# Minibinder variants against a Streptomyces SMI1/KNR4 family protein

Target sequence: MTVHPADRSWQRIETWLAEHAPRTFDSLRPPASADAISAAADELRMKFPADLVESLRCHDGVSPGHGLFQFPGGDLPLGIDAILRRGRMDQQLWNRVGEDHPDETYWHPEFLMFADSNPPDGLVLDCREGATFGAVGTHLKRYPCRSPGPP

Starting minibinder sequence: MFVFDFPYRRVSGEIARRLEELINRVKSFSEALILALIYEVIMRTDDEDEIERYVEIFEKILEEDEEQ

Here is the predicted structure of the unmutated complex.
Amino acid sequence: MTVHPADRSWQRIETWLAEHAPRTFDSLRPPASADAISAAADELRMKFPADLVESLRCHDGVSPGHGLFQFPGGDLPLGIDAILRRGRMDQQLWNRVGEDHPDETYWHPEFLMFADSNPPDGLVLDCREGATFGAVGTHLKRYPCRSPGPP
Amino acid sequence: MFVFDFPYRRVSGEIARRLEELINRVKSFSEALILALIYEVIMRTDDEDEIERYVEIFEKILEEDEEQ
Repeated sequence: MTVHPADRSWQRIETWLAEHAPRTFDSLRPPASADAISAAADELRMKFPADLVESLRCHDGVSPGHGLFQFPGGDLPLGIDAILRRGRMDQQLWNRVGEDHPDETYWHPEFLMFADSNPPDGLVLDCREGATFGAVGTHLKRYPCRSPGPP
Repeated sequence: MFVFDFPYRRVSGEIARRLEELINRVKSFSEALILALIYEVIMRTDDEDEIERYVEIFEKILEEDEEQ
């Protein structure tokens, strides 16, 4: 069962960017391989929402440069290799500190960061099976506002 | 909870209010992609009729998803 298909969303984005923002259009990387996506999900021991998978099968994040395609707030879509690296680090941190202090981290090992520009903050998918599967949110690790600055 | 930092000052108060309501209803990655498109449109054009057409597309997408 799907929400609005990600490839239809990408068709709209591509059409507009190709005409009005060609440098931003050029920042969209080629598709990720299906094998890389499935291997990352297996390694992280989670299911990826279908729309994320469909999206990665359209564009594997953005390339470095100027005028990059971004989510509002400036977070850049991550390619599958970056998603996996970030997922490993987040799960390792959870295993070391979050499991002992679950109320202090606002994290879960089946949360998956899919966009960032200033780690550790970014955009997160909930990959837990159940009613919230596929929900998107914002992770702000140390403050209730969007600033990761000093205390 | 899902929070986007959206440039409401670049649009009319009516469009800003509609966008704020829509952003609070976003639930999925695919819906967030449409928000990213609207963001790119708003940042690059003054054509408020064009912006409104994308807002209408977004309203229809969310309505369809919520009916599923």

All structures and binding effects described here are computed predictions rather than measurements.

## The binder's termini and the patch around target W16

The variant F6V/V41G/R44A/D65N is a poorer predicted binder than the starting sequence. Binder V41 and R44, in helix 2, lie against target W16, and R44 also reaches target A21 and hydrogen-bonds to target T24. Glycine and alanine leave this patch largely uncovered. The binder also loses the contact of F6 with target P72 and those of D65 with target V3 and H4, so the cost may be shared.

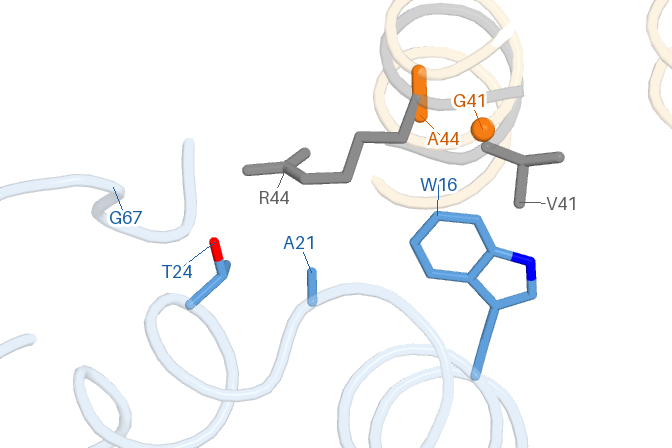
Binder R44A and V41G near target W16, A21 and T24, with old side chains gray, new ones orange and target residues blue. Each close-up shows one of several predicted models, with close polar atoms joined by dashes; the description keeps to bonds found in a majority of the models.

V3S/F4P/D65N leaves predicted binding about unchanged. In the binder's N-terminal loop, S3 gains a backbone hydrogen bond to target T138, while P4 stays against target P72 but gives up target L123. Binder N65 keeps the hydrogen bond to the backbone of target H4. The starting design remains the parent sequence.

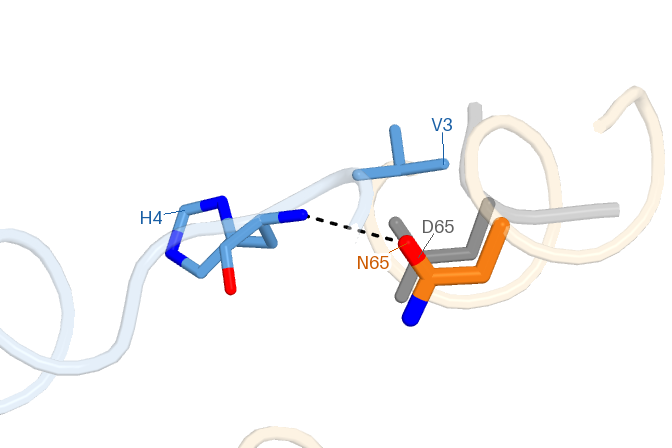
Binder D65N beside target V3 and H4.

## Helix 2 and the hydrophobic surface around target F71

S30K/A32D/I61R is a much poorer predicted binder, and no reliable complex emerges. In the parent sequence, binder S30 hydrogen-bonds to target H4, S9 and D51, binder A32 rests on target F71, and binder I61 touches target H4. A long lysine may not fit the serine's site, and an aspartate against an aromatic ring would probably lose water without finding a polar partner.

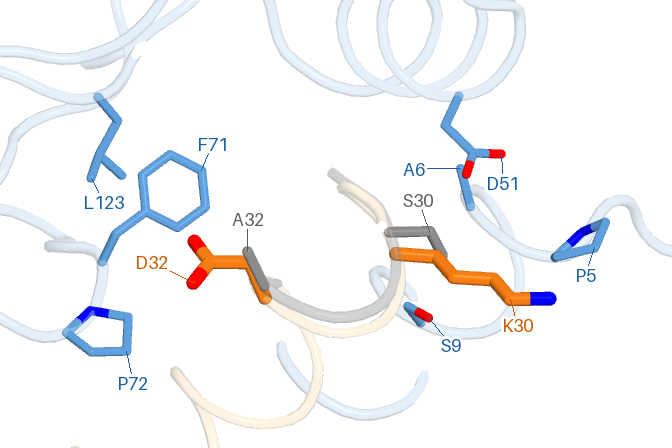
Binder S30K and A32D with target S9, D51 and F71.

With F2L/V3S/D5E, predicted binding is essentially the same. Binder L2 covers target V136 and G137 as the phenylalanine does, suggesting that an aliphatic side chain can serve here. Binder S3 again bonds to target T138, while E5 loses the backbone pairing with target G73.

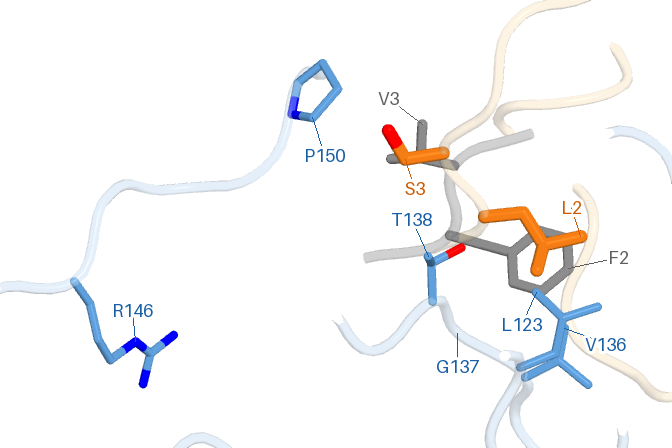
Binder F2L and V3S beside target V136, G137 and T138.

F29N/L37R/I57Q/I61Q yields a far poorer predicted binder, whose placement is uncertain. In the parent sequence, binder F29 fills a pocket lined by target L52, F71, F114 and L125, and binder L37 lies across target R12, I13 and W16. Polar replacements probably suit neither site, and R37 would bring a positive charge near target R12. The glutamines replace helix 3 residues that touch target R12 and H4.

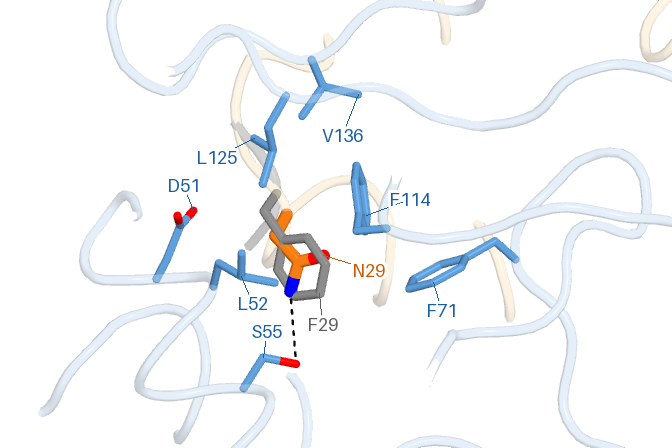
Binder F29N among target L52, F71, F114 and L125.

F29N/S30D/Y39R is also a much poorer predicted binder, again without a dependable binding mode. Besides placing asparagine in the hydrophobic pocket, it puts an aspartate next to target D51, where repulsion is plausible. It also removes the binder's Y39 ring from target Q70 and P72.

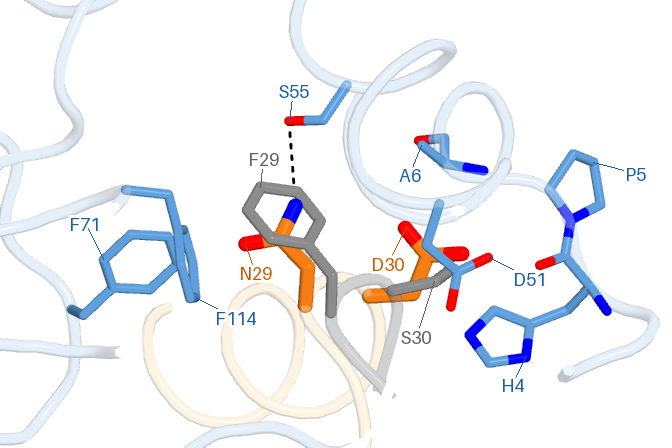
Binder F29N and S30D near target D51, F71 and F114.

A poorer predicted binder results from A32R/E40I/R44Y/E50D. Binder R32 still touches target F71, but I40 retains target F69 without reaching target L17. Binder Y44 keeps target A21 and T24 while leaving target W16, and the shorter D50 loses its hydrogen bond to that tryptophan. Reduced coverage of target W16 and L17 may contribute.

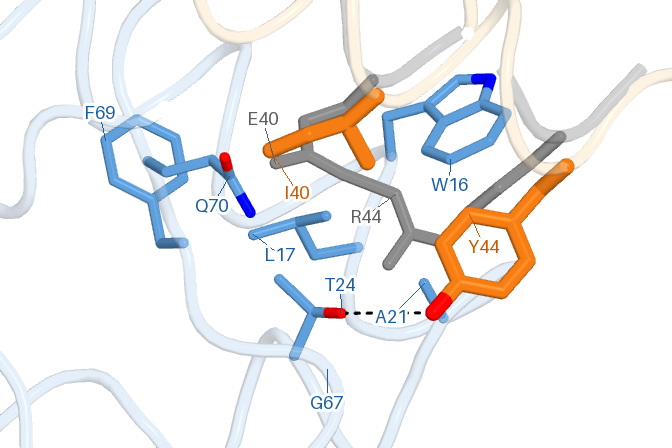
Binder E40I and R44Y with target W16, L17, T24 and F69.

F4P/I34G/R44H is a better predicted binder and becomes the parent sequence. Binder H44 lies against target W16 and A21, where a compact ring may fit well, although the arginine's hydrogen bond to target T24 is absent. Binder P4 keeps target P72, and G34 makes little contact with target S9. Elsewhere, binder M1 pairs with the backbone of target T138, binder S30 adds a hydrogen bond to target D51, and binder L33 reaches target F69. Removing the I34 side chain may let the helix settle differently, but no mutation can be credited alone.

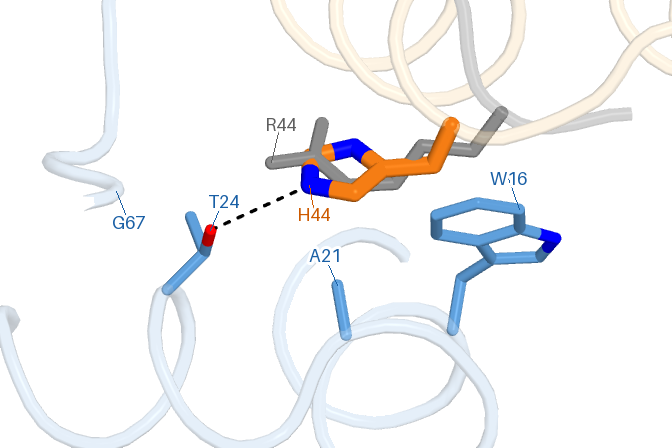
Binder R44H beside target W16, A21 and T24.

S30T/Y54Q/Q68M performs much like the new parent sequence in the predictions. Binder T30 retains a small hydroxyl-bearing side chain and still bonds to target D51, though no longer to target A6 or S9. Binder Q54 largely withdraws from target W16, suggesting that this helix 3 contact is dispensable. Binder position 68 stays off the interface.

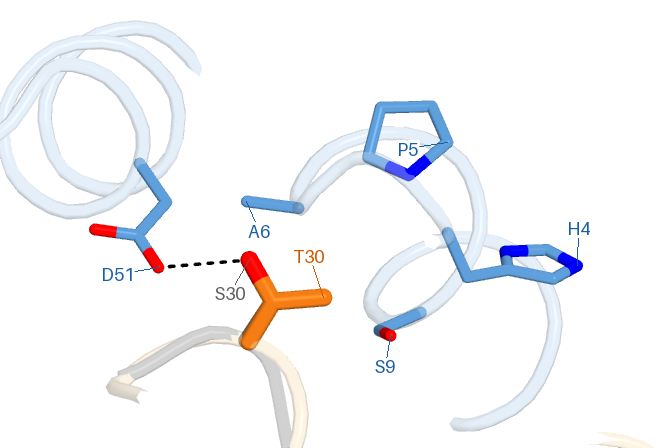
Binder S30T among target P5, A6, S9 and D51.

L33N/E40M/E50V is neither a better nor a poorer predicted binder. Binder N33 loses target A6, I13 and F69 but stays against target W10 and F71 and hydrogen-bonds to target S9, which may explain why a polar residue is tolerated. Binder M40 spans target L17, F69 and Q70, while V50 gives up the hydrogen bond to target W16. Gains and losses may offset one another.

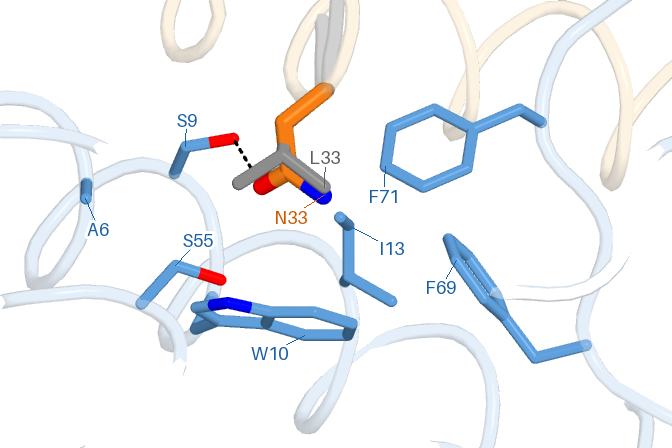
Binder L33N with target S9, W10, I13 and F71.

## Backbone pairing at target V136 and T138, and neighboring helix contacts

M1E/K27R/S28A/D65G makes a poorer predicted binder. Binder positions 1 and 27 keep their backbone hydrogen bonds to target T138 and V136, respectively. Binder position 28 still only grazes the target, and position 65 has no persistent contact before or after. The contacts do not explain the decline.

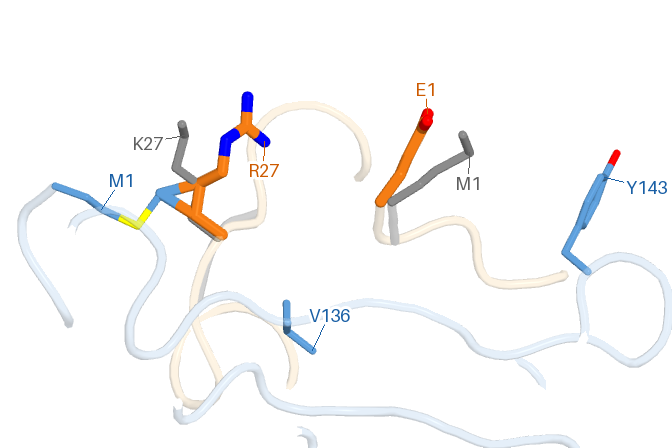
Binder M1E and K27R near target M1, V136 and Y143.

M1Q/K27E/S28V/V41F is a far poorer predicted binder. The same backbone pairings survive, binder V28 remains marginal, and binder F41 touches target W16 as valine does. Contacts disappear between binder F2 and target G137, binder S30 and target S9, and binder Y39 and target F71. The bulkier F41 or the charge reversal at position 27 might disturb the fit, but the size of the drop is not clearly explained.

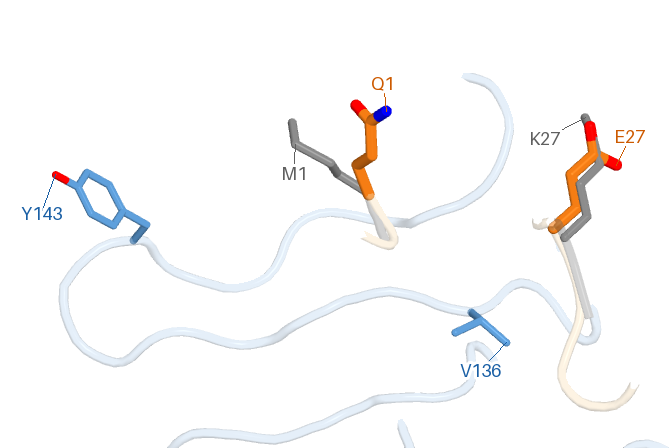
Binder M1Q and K27E near target V136 and Y143.

F6A/S30L/L37V/I61V is a poorer predicted binder, and it shifts on the target. Binder L30 occupies the serine's site without its hydrogen bonds. The smaller A6 of the binder loses target P72, and binder V37 and V61 both lose target R12. The binder's N-terminus also releases target V136, G137 and T138, consistent with the loss of anchors that position the chain.

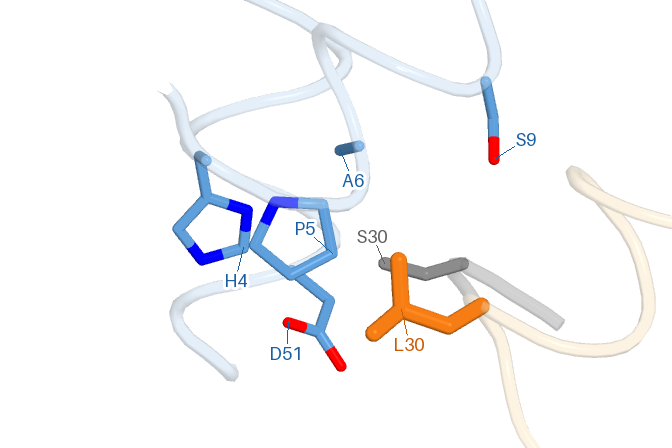
Binder S30L among target P5, A6, S9 and D51.

M1V/F2I/A36R/Y54E gives a much poorer predicted binder that cannot be placed with confidence. In the parent sequence, binder A36 sits against target F69 and F71, where a long, charged arginine probably lacks room. The other mutations alter residues facing target V136 to T138 and W16, so the cause is not isolated.

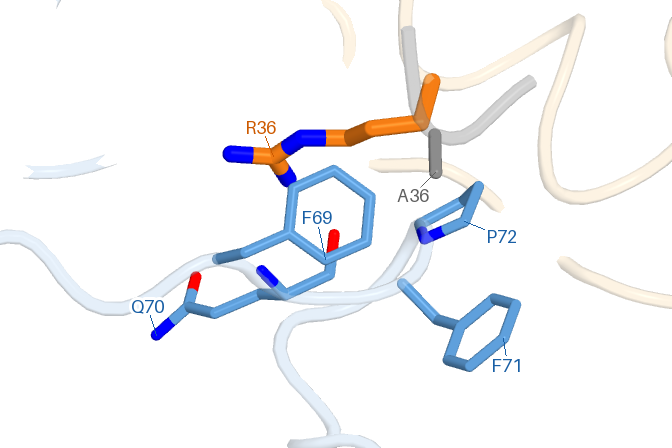
Binder A36R beside target F69, F71 and P72.

## The pocket beside target D51 and the interface margins

The variant M1L/F29S/L37A is a far poorer predicted binder. Binder S29 hydrogen-bonds to target D51 but loses target L52, S55 and F71, and binder A37 retains only target I13. The binder's N-terminus slips in register, with L1 taking the place of F2 on target V136 and G137. The new polar bond appears unable to make up for the lost hydrophobic bulk.

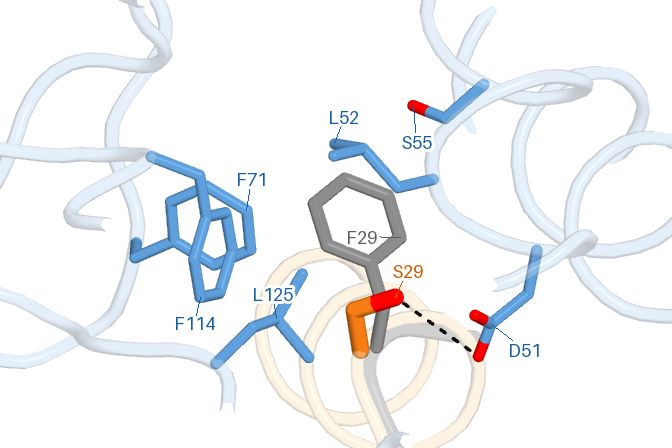
Binder F29S with target D51, L52, F71 and F114.

N24K/S28T/F29L/E40M is a better predicted binder and replaces the parent sequence. Binder L29 keeps the pocket contacts with target L52, F71, F114 and L125, so an aromatic ring seems unnecessary. Binder T28 turns a glancing contact into a hydrogen bond with target D51. Binder M40 trades a hydrogen bond to the backbone of target Q70 for packing against that residue, and its flexible nonpolar chain plausibly suits target L17 and F69. Binder K24 is away from the interface. The gain belongs to the combination, since M40 also appears in an earlier neutral variant.

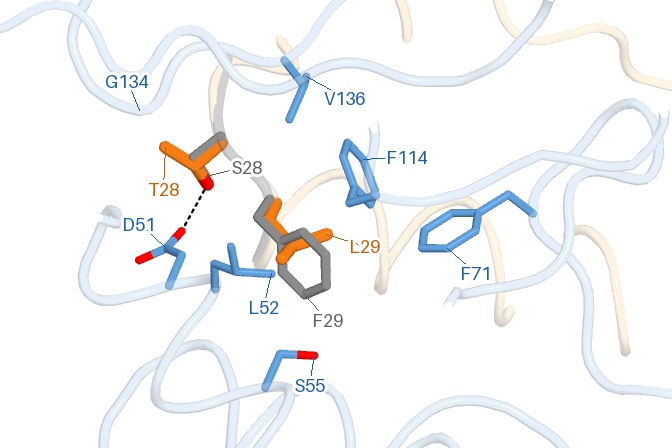
Binder F29L and S28T near target D51, L52, F71 and F114.

F2L/L29E/L37I/E50L is a much poorer predicted binder. Binder E29 hydrogen-bonds to target S55 and the backbone of target L52 but loses target F71 and L125. Burying a carboxylate beside target D51 is probably costly. Binder I37 and L50 also draw away from target W16, and binder L2 loses target L123.

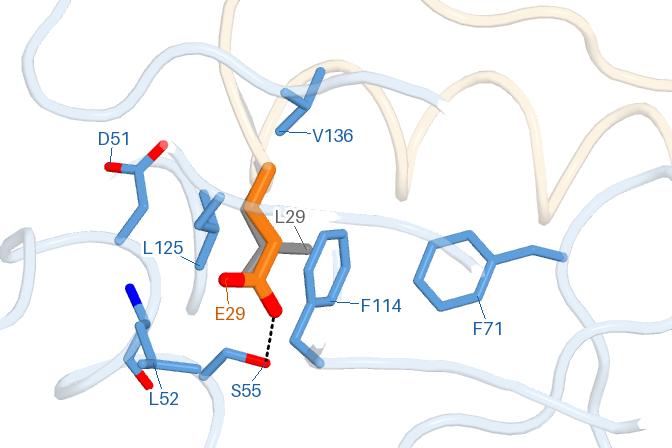
Binder L29E among target D51, L52, S55 and F71.

I23K/R53K/I57K leaves predicted binding about level with the parent sequence. None of these binder positions, in helices 1 and 3, engages the target consistently before or after mutation, which probably accounts for the tolerance.

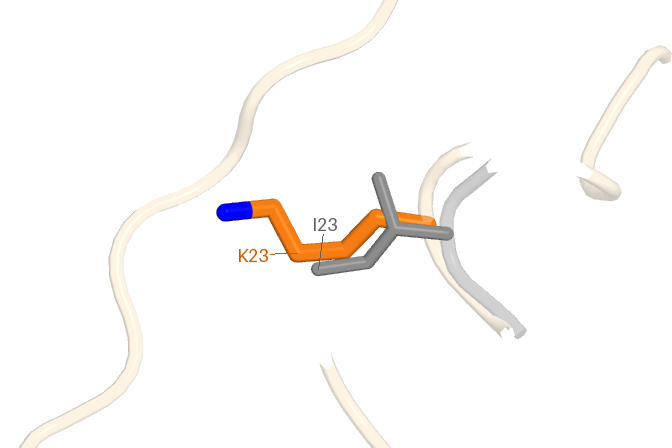
Binder I23K, with no target residue close enough to be drawn.

## What the predictions favor

The best predicted binder carries F4P/N24K/S28T/F29L/I34G/E40M/R44H relative to the start, and its interface is modelled with confidence.

Its sequence is: MFVPDFPYRRVSGEIARRLEELIKRVKTLSEALGLALIYMVIMHTDDEDEIERYVEIFEKILEEDEEQ

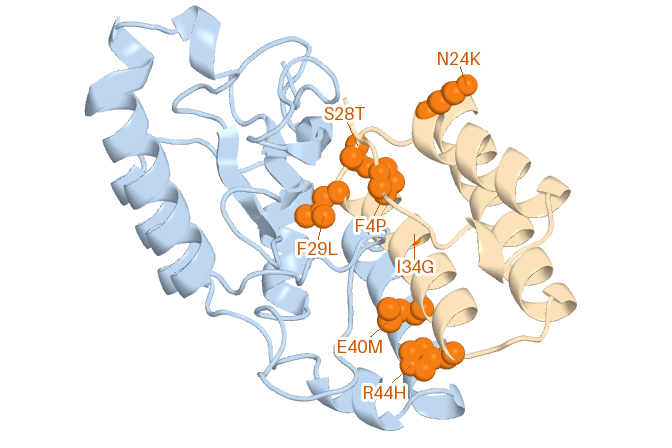
The final complex, with the target pale blue, the binder pale orange and side chains that differ from the start as orange spheres.

Binder helix 2 carries most of the interface, although every preference is inferred from combined mutations. The predictions favor leucine or phenylalanine at binder position 29, in the pocket of target L52, F71, F114 and L125, and leucine at 37, across target R12, I13 and W16. Around target D51, they favor small hydroxyl side chains: threonine at binder position 28 and serine or threonine at 30. Alanines at binder positions 32 and 36 suit the aromatic surface of target F69 and F71, while position 33 tolerates leucine or asparagine.

Further along, binder M40 covers target L17 and F69, and binder V41 and H44 cover target W16. The binder's N-terminal loop contributes backbone pairing, a hydrophobic residue at position 2 against target V136 and G137, and F6 against target P72.

The predictions disfavor polar or charged residues at binder position 29, any tested replacement of L37, bulky or charged residues at 30, and charges at 32 or 36. Variants that replace binder F6, K27 or V41 are also poorer predicted binders, whereas binder positions 23, 53 and 57, away from the target, accept lysine.